Variants of a minibinder against a nucleotidyltransferase

The target was a nucleotidyltransferase, or possibly one domain of it. Its binding site consisted largely of loops, together with stretches of strand and helix, and presented both nonpolar and charged side chains.

Target sequence: MTDFEGLIRVLVEGQVEFILVGGAAATAHGSSRLTTDLDVVYGRSKQNLDRLASCLAPHHPYLRGAPEGLPFQFDARTLRSGLNFTLITDLGALDLLGEIPGGGRYEDLLPHTIELDLFGVSCRCVTLSRLIDVKRAAGRPKDFDALAELEAIREEQDSGGTQ

Starting sequence of the 85-residue minibinder: MKEVKKLLKEALKEAEKISDEELLKMFREVAREFLKEEGSTDEEDIENAARTLLDSYKEMKAKGLDEMLFSGLMFLLENMFGPPR

Modelled complex:
């Protein structure tokens, strides 16, 4: 079971530059669909990669589902070398995304975010409209139901809903 | 992804017969094809992926993990450079 509060606190307290995307962002916008991992787009500046490595290393990140013995060291050098990491940690499943289809990198998404208060901490989350655009750009059949839900939520908001 | 797997198998067939520099060139082509399928042509990302494949190949060989070379390197590509879920 992924500890969403714990992961978000680790990142926020580590002063990491990140944006909530994916299922957790959908939940923040009112989705009822279950999500099992935390997806974030992270900034790739040297300073941010150092912060990210420092705050997550104590939670023993590893590639989720990797064969036993596969070499992987979670550190700033590895973060600089990769782009999108599918991790399991002591706090659960975490996807660190350097770039996403339809959404770009951290700097590309940043103007399309809102600040949310989740679990008593403040963090950035992609806007509902941008989340919809990203899911459309991905174009995966498995995402069609999730996309339909998000579009319905947006339609409710646009029609003057009391949310 | 068929082409990525084909290129990786070709590289692994030659790996013990060629220099690290020559193997890196083959891994660049694997990485280029993988990232092209994911919509990226960033040369720095290609080089980073290729060096990751080379470094991991060498470490797995040193650990005697020969049976897992293909699946392990494919796993690294998909889980360090692949698209978000």
């Amino acid at each position: 079971m992924t500890d969403f509060e714990g992961l978000i606190r680790v990142l926020v307290e580590g002063q990491v530059e990140f944006i909530l995307v994916g299922g957790a962002a959908a939940t923040a916008h009112g989705s009822s669909r279950l999500t099992t991992d935390l997806d974030v787009v992270y900034g790739r500046s040297k300073q941010n990669l150092d912060r990210l490595a420092s705050c997550l290393a104590p939670h023993h990140p590893y590639l989720r589902g990797a064969p036993e013995g596969l070499p992987f060291q979670f550190d700033a050098r590895t973060l600089r070398s990769g782009l999108n990491f599918t991790l399991i940690t002591d706090l659960g499943a975490l996807d660190l995304l350097g770039e996403i289809p339809g959404g770009g990198r951290y700097e590309d998404l940043l103007p399309h975010t809102i600040e949310l208060d989740l679990f008593g901490v403040s963090c950035r989350c992609v806007t509902l409209s941008r989340l919809i655009d990203v899911k459309r750009a991905a174009g995966r059949p498995k995402d069609f139901d999730a996309l339909a839900e998000l579009e319905a939520i947006r339609e409710e908001q646009d029609s003057g809903g009391t949310q | 992804m068929k082409e990525v797997k084909k290129l990786l198998k070709e590289a692994l067939k030659e790996a013990e017969k060629i220099s690290d520099e020559e193997l890196l060139k083959m891994f660049r082509e694997v990485a280029r094809e993988f990232l092209k399928e994911e919509g990226s042509t960033d040369e720095e990302d290609i080089e980073n992926a290729a060096r990751t494949l080379l470094d991991s190949y060498k470490e797995m060989k040193a650990k005697g993990l020969d049976e897992m070379l293909f699946s392990g390197l494919m796993f690294l590509l998909e889980n360090m450079f692949g698209p978000p879920r």

All structures and binding effects described here were predicted by computation, not measured. The starting binder met the target through its third and fourth helices, the loop between them and its C-terminal tail. Each step applied one or two mutations to the best design so far, the incumbent, and was compared with it.

Step 1 introduced M80N, which ranked lower than the starting design. In helix 4 of the binder, M80 had rested against target L63, F72 and F85. Asparagine preserved the backbone hydrogen bonds to target L83 and N84 but reached only F85 of that hydrophobic cluster. A shorter, polar side chain probably filled the space poorly, and the mutation was dropped.

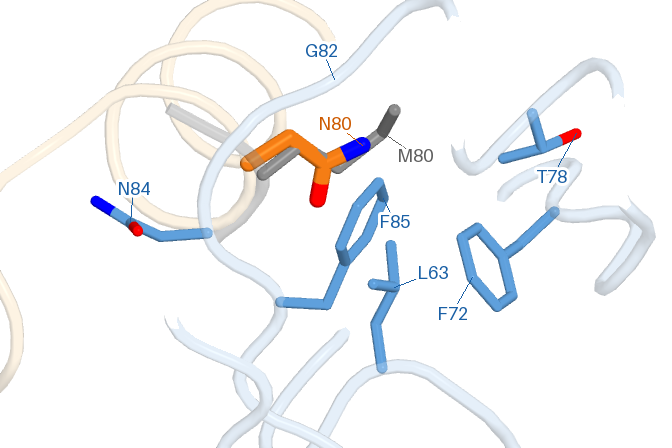
Binder M80N with target L63, F72 and F85, showing the old side chain in gray, the new one in orange and target residues in blue. Dashes in these pictures mark polar contacts in a single prediction; the text counts only contacts that most of the models share.

With F81S in step 2, predicted affinity fell sharply. Binder F81, at the end of helix 4, had lain against target S81 and G82 while its backbone hydrogen-bonded to that of target N84. The variant could not be placed reliably on the target, so its contacts were unknown. Serine presumably offered too little nonpolar surface to replace the ring.

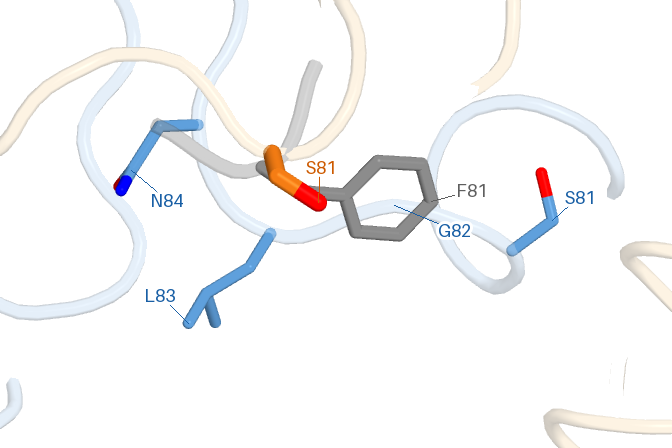
Binder F81S beside target S81, G82, L83 and N84.

Step 3 combined M60V with F81N and ranked far lower. Binder M60, in helix 3, had touched target L70 and P71, but again no dependable model of the new complex emerged. Given step 2, the loss of F81 was a plausible cause, although M60V was never tested alone. The starting design remained the incumbent.

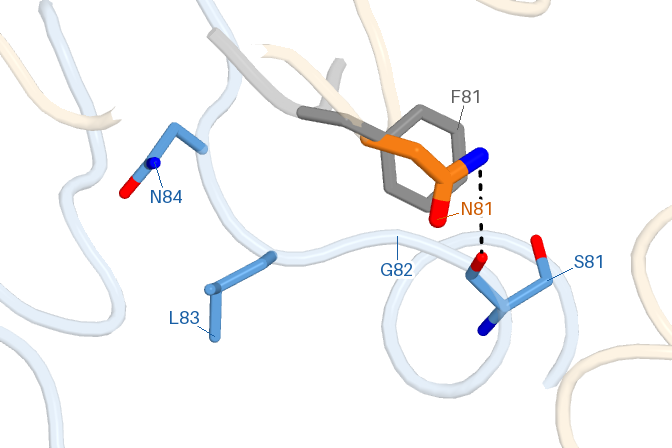
Binder F81N beside target S81, G82, L83 and N84.

In step 4, D42N and T52V together outperformed the starting design in silico. Binder loop position 42 only grazed target R105, and position 52 in helix 3 only grazed target S81, both before and after. Elsewhere, binder R85 lost a potentially repulsive approach to target K142, and binder M60 lost contact with target L70. These changes did not clearly explain the gain or assign it to either mutation. Both were carried forward.

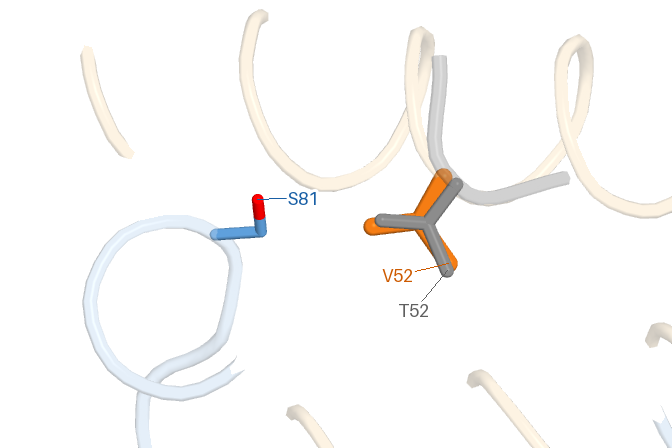
Binder T52V next to target S81.

G82R, in step 5, left predicted affinity essentially unchanged. Binder G82, at the start of the tail, had made a backbone hydrogen bond to target N84, whereas arginine scarcely reached that residue. A new contact between binder P83 and target P101 may have compensated. Glycine thus appeared replaceable, but the incumbent was retained.

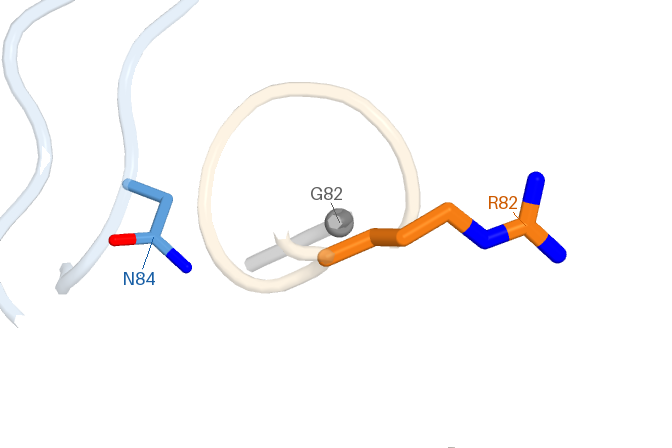
Binder G82R next to target N84.

Step 6 paired N79Y with G82T, a combination expected to reduce affinity greatly. Binder N79, in helix 4, had contacted target L63 and hydrogen-bonded to target T86, including a bond between the backbones. Tyrosine still engaged both and added a bond to the backbone of target R64, but the backbone pairing with T86 was lost. Binder T82 kept its bond to target N84, while the salt bridge from binder D45 to target R105 disappeared. The bulkier residues may have shifted the binder, though their effects could not be separated, and neither was kept.

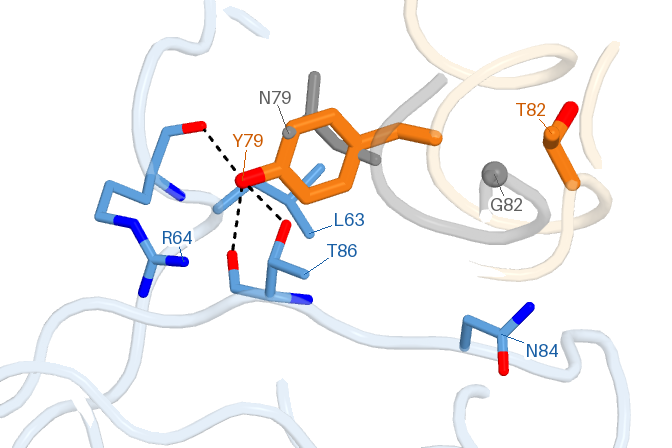
Binder N79Y and G82T with target L63, R64, N84 and T86.

The F75M and R85V variant of step 7 underperformed the incumbent in silico. From helix 4, binder F75 had spread across target loop residues L63, G65, A66, P67 and L70, of which methionine touched only A66. At the binder's C terminus, valine kept the backbone hydrogen bond to target R140 and removed a positive charge near target R64. Reduced packing on the loop was a possible cause, but R85V could not be excluded.

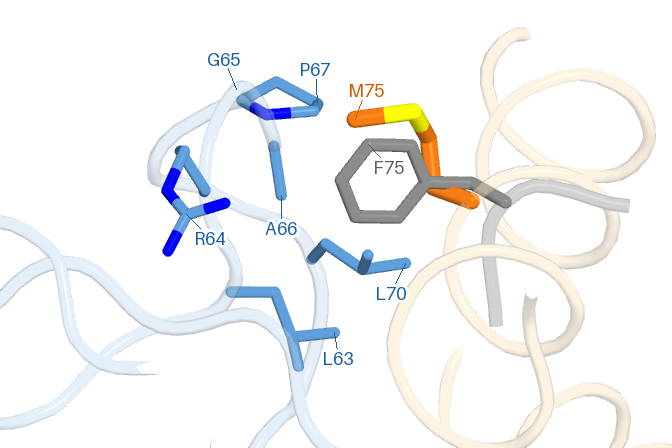
Binder F75M against target L63, G65, A66, P67 and L70.

Step 8 tested F75I alone, and it ranked about level with the incumbent. Isoleucine held on to target A66 and L70 while giving up L63, G65 and P67, and binder M60 regained target L70. The full reach of the aromatic ring therefore seemed unnecessary, which also cautioned against blaming step 7 on lost packing alone. F75 stayed in the design.

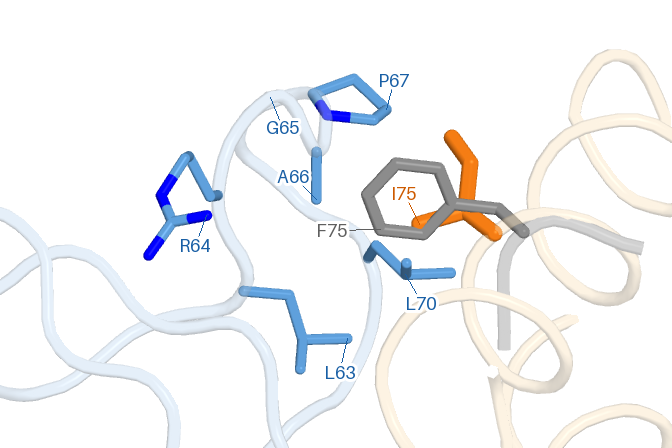
Binder F75I against target L63, G65, A66, P67 and L70.

Predicted affinity fell steeply with N48D in step 9. This helix 3 residue of the binder lay against target S81 in either form, while binder L65 and N79 lost contact with target G69 and L63, respectively. Such modest shifts did not account for the size of the effect. Because aspartate resembles asparagine in shape, the cost may have come from partly burying a negative charge or losing a hydrogen-bond donor.

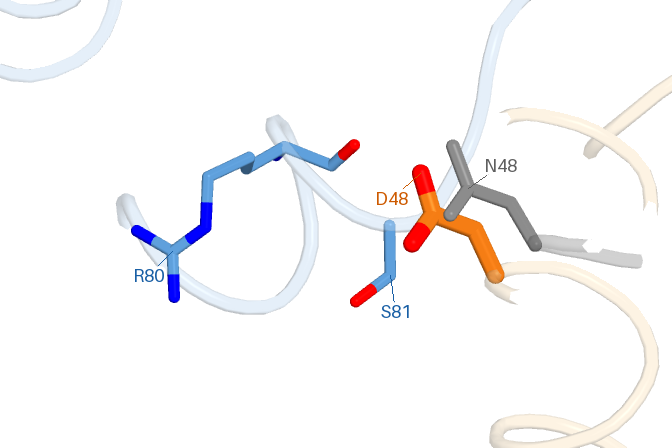
Binder N48D near target R80 and S81.

In step 10, P84K ranked far below the incumbent. The proline in the binder's tail had nestled against target L97, I100 and P101, with a backbone hydrogen bond to target R140. Lysine formed salt bridges with target D37, D39 and D95 but retained only L97 of the earlier partners, and binder N79 lost its backbone pairing with target T86. The ion pairs apparently could not repay the cost of desolvating the charges and giving up proline's packing and rigidity.

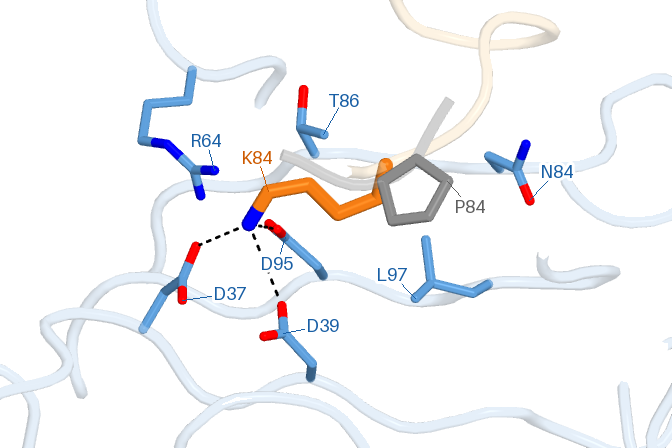
Binder P84K among target D37, D39, D95 and L97.

Step 11 brought in M68Q and N79I, and the variant underperformed severely in silico. Binder M68, in the loop before helix 4, had covered target P67 and L70, while binder N79 had hydrogen-bonded to target T86. No trustworthy bound arrangement was obtained. Either a more polar residue against the nonpolar loop or the loss of the amide beside T86 could have been responsible, and both mutations were discarded.

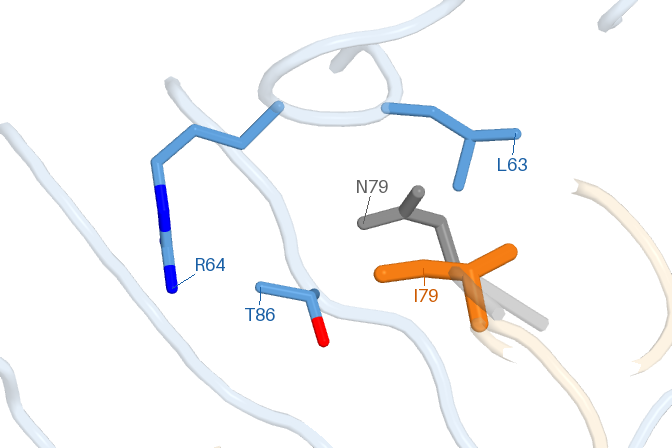
Binder N79I with target L63, R64 and T86.

With P83V in step 12, predicted affinity rose. The binder's proline had made only marginal contact with target N84, whereas valine settled against target P101. Neighboring binder P84 exchanged target P101 for T86 and D95, and a backbone hydrogen bond to target N84 passed from binder G82 to F81. Releasing the proline's constraint probably let the tail fit more closely. This variant became the incumbent.

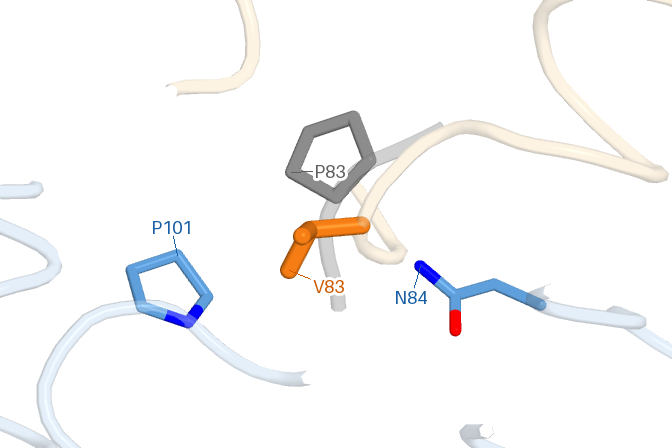
Binder P83V with target N84 and P101.

F81H, in step 13, was expected to reduce affinity substantially. In the incumbent, binder F81 covered target S81, G82 and L83 and bonded through its backbone to target N84. Histidine retained only the contact with target G82, although binder G82 recovered its bond to N84. A smaller, more polar ring seemed an inadequate substitute, consistent with the serine and asparagine variants.

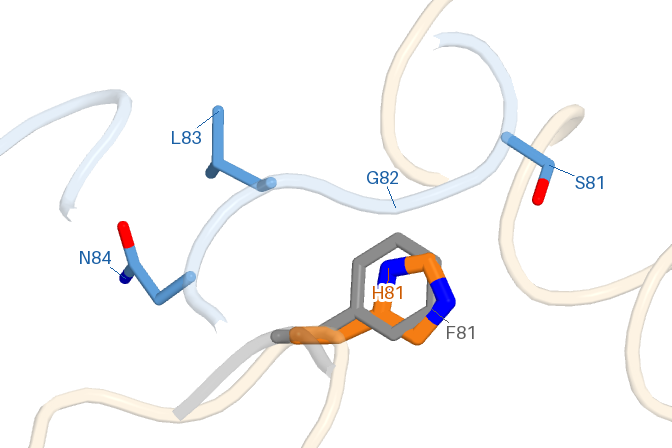
Binder F81H beside target S81, G82, L83 and N84.

Step 14 introduced S40L, which ranked higher than the incumbent. Serine in this binder loop had hardly reached target E99, whereas leucine made contact with both E99 and P101. The larger nonpolar side chain likely extended the packing around target P101, which binder V83 also touched. S40L was carried forward.

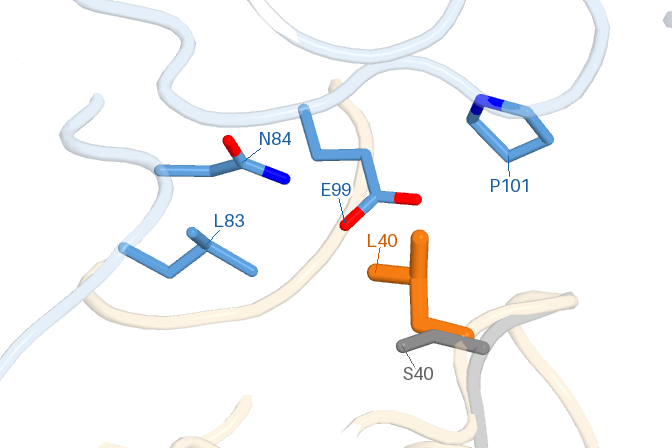
Binder S40L near target L83, N84, E99 and P101.

In step 15, N48R performed much like the incumbent in silico. Binder N48 by then donated a hydrogen bond to the backbone of target R80 as well as touching target S81. Arginine kept both interactions and added a bond to the backbone of target G82, but brought its charge near target R44 and R105. These effects may have cancelled, and asparagine was retained. Unlike aspartate, both tolerated side chains could donate hydrogen bonds.

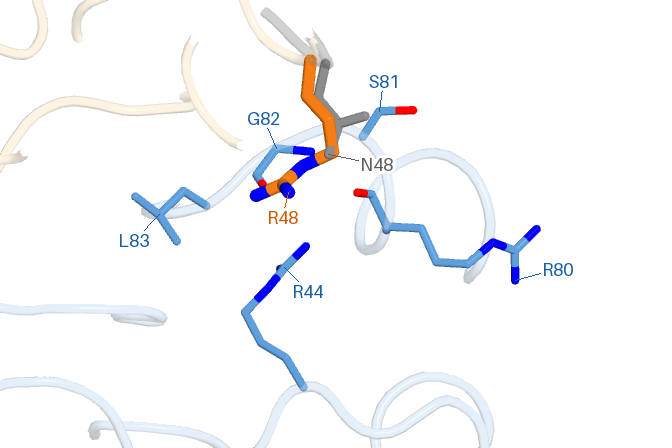
Binder N48R with target R44, R80, S81 and G82.

D45N, in step 16, made no appreciable difference to the ranking. Binder D45, in helix 3, had formed a salt bridge with target R105 while lying near the like-charged target E99. Asparagine kept the contact with target L83 and hydrogen-bonded to E99, and binder E44 took over the salt bridge. The exchange appeared roughly even, and the mutation was not adopted.

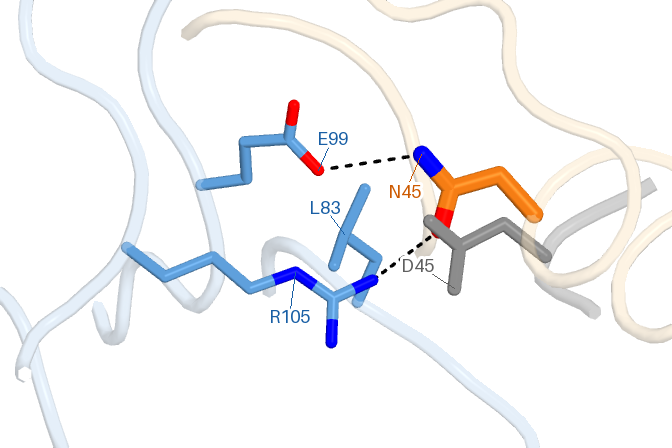
Binder D45N with target L83, E99 and R105.

The best design overall was that of step 14, carrying S40L, D42N, T52V and P83V. It ranked far higher than the start, and its interface was predicted with confidence.

Final sequence: MKEVKKLLKEALKEAEKISDEELLKMFREVAREFLKEEGLTNEEDIENAARVLLDSYKEMKAKGLDEMLFSGLMFLLENMFGVPR

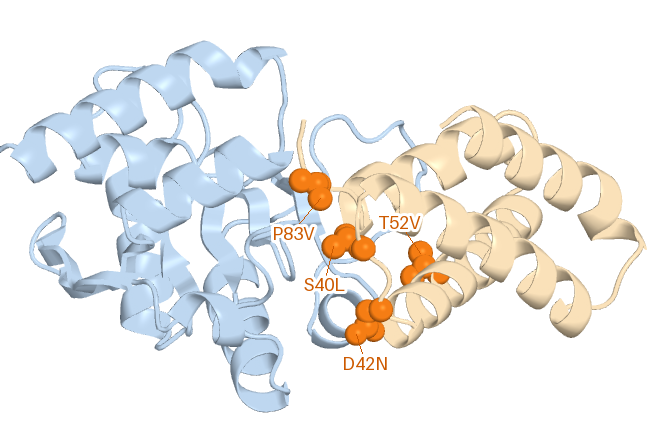
The whole final complex, with the target in pale blue, the binder in pale orange and side chains that differ from the start as orange spheres.

Taken together, the predictions favored a binder anchored by the end of helix 4 and the tail, with backbone hydrogen bonds to target L83, N84 and T86. Large nonpolar side chains were preferred there, with binder M80 against target L63, F72 and F85, and binder F81 across target S81 to L83. In the tail, binder P84 was favored against target L97, while binder V83 and loop residue L40 supplied nonpolar packing around target P101. Binder N42 and V52 were favored as a pair, and the case for keeping N79 rested only on double mutants.

Other binder positions allowed more latitude, with phenylalanine or isoleucine at 75, glycine or arginine at 82, aspartate or asparagine at 45, and a hydrogen-bond donor, asparagine or arginine, at 48. The predictions argued against smaller, polar residues at binder positions 80 and 81, a negative charge at 48, and lysine at 84, even though it offered new salt bridges.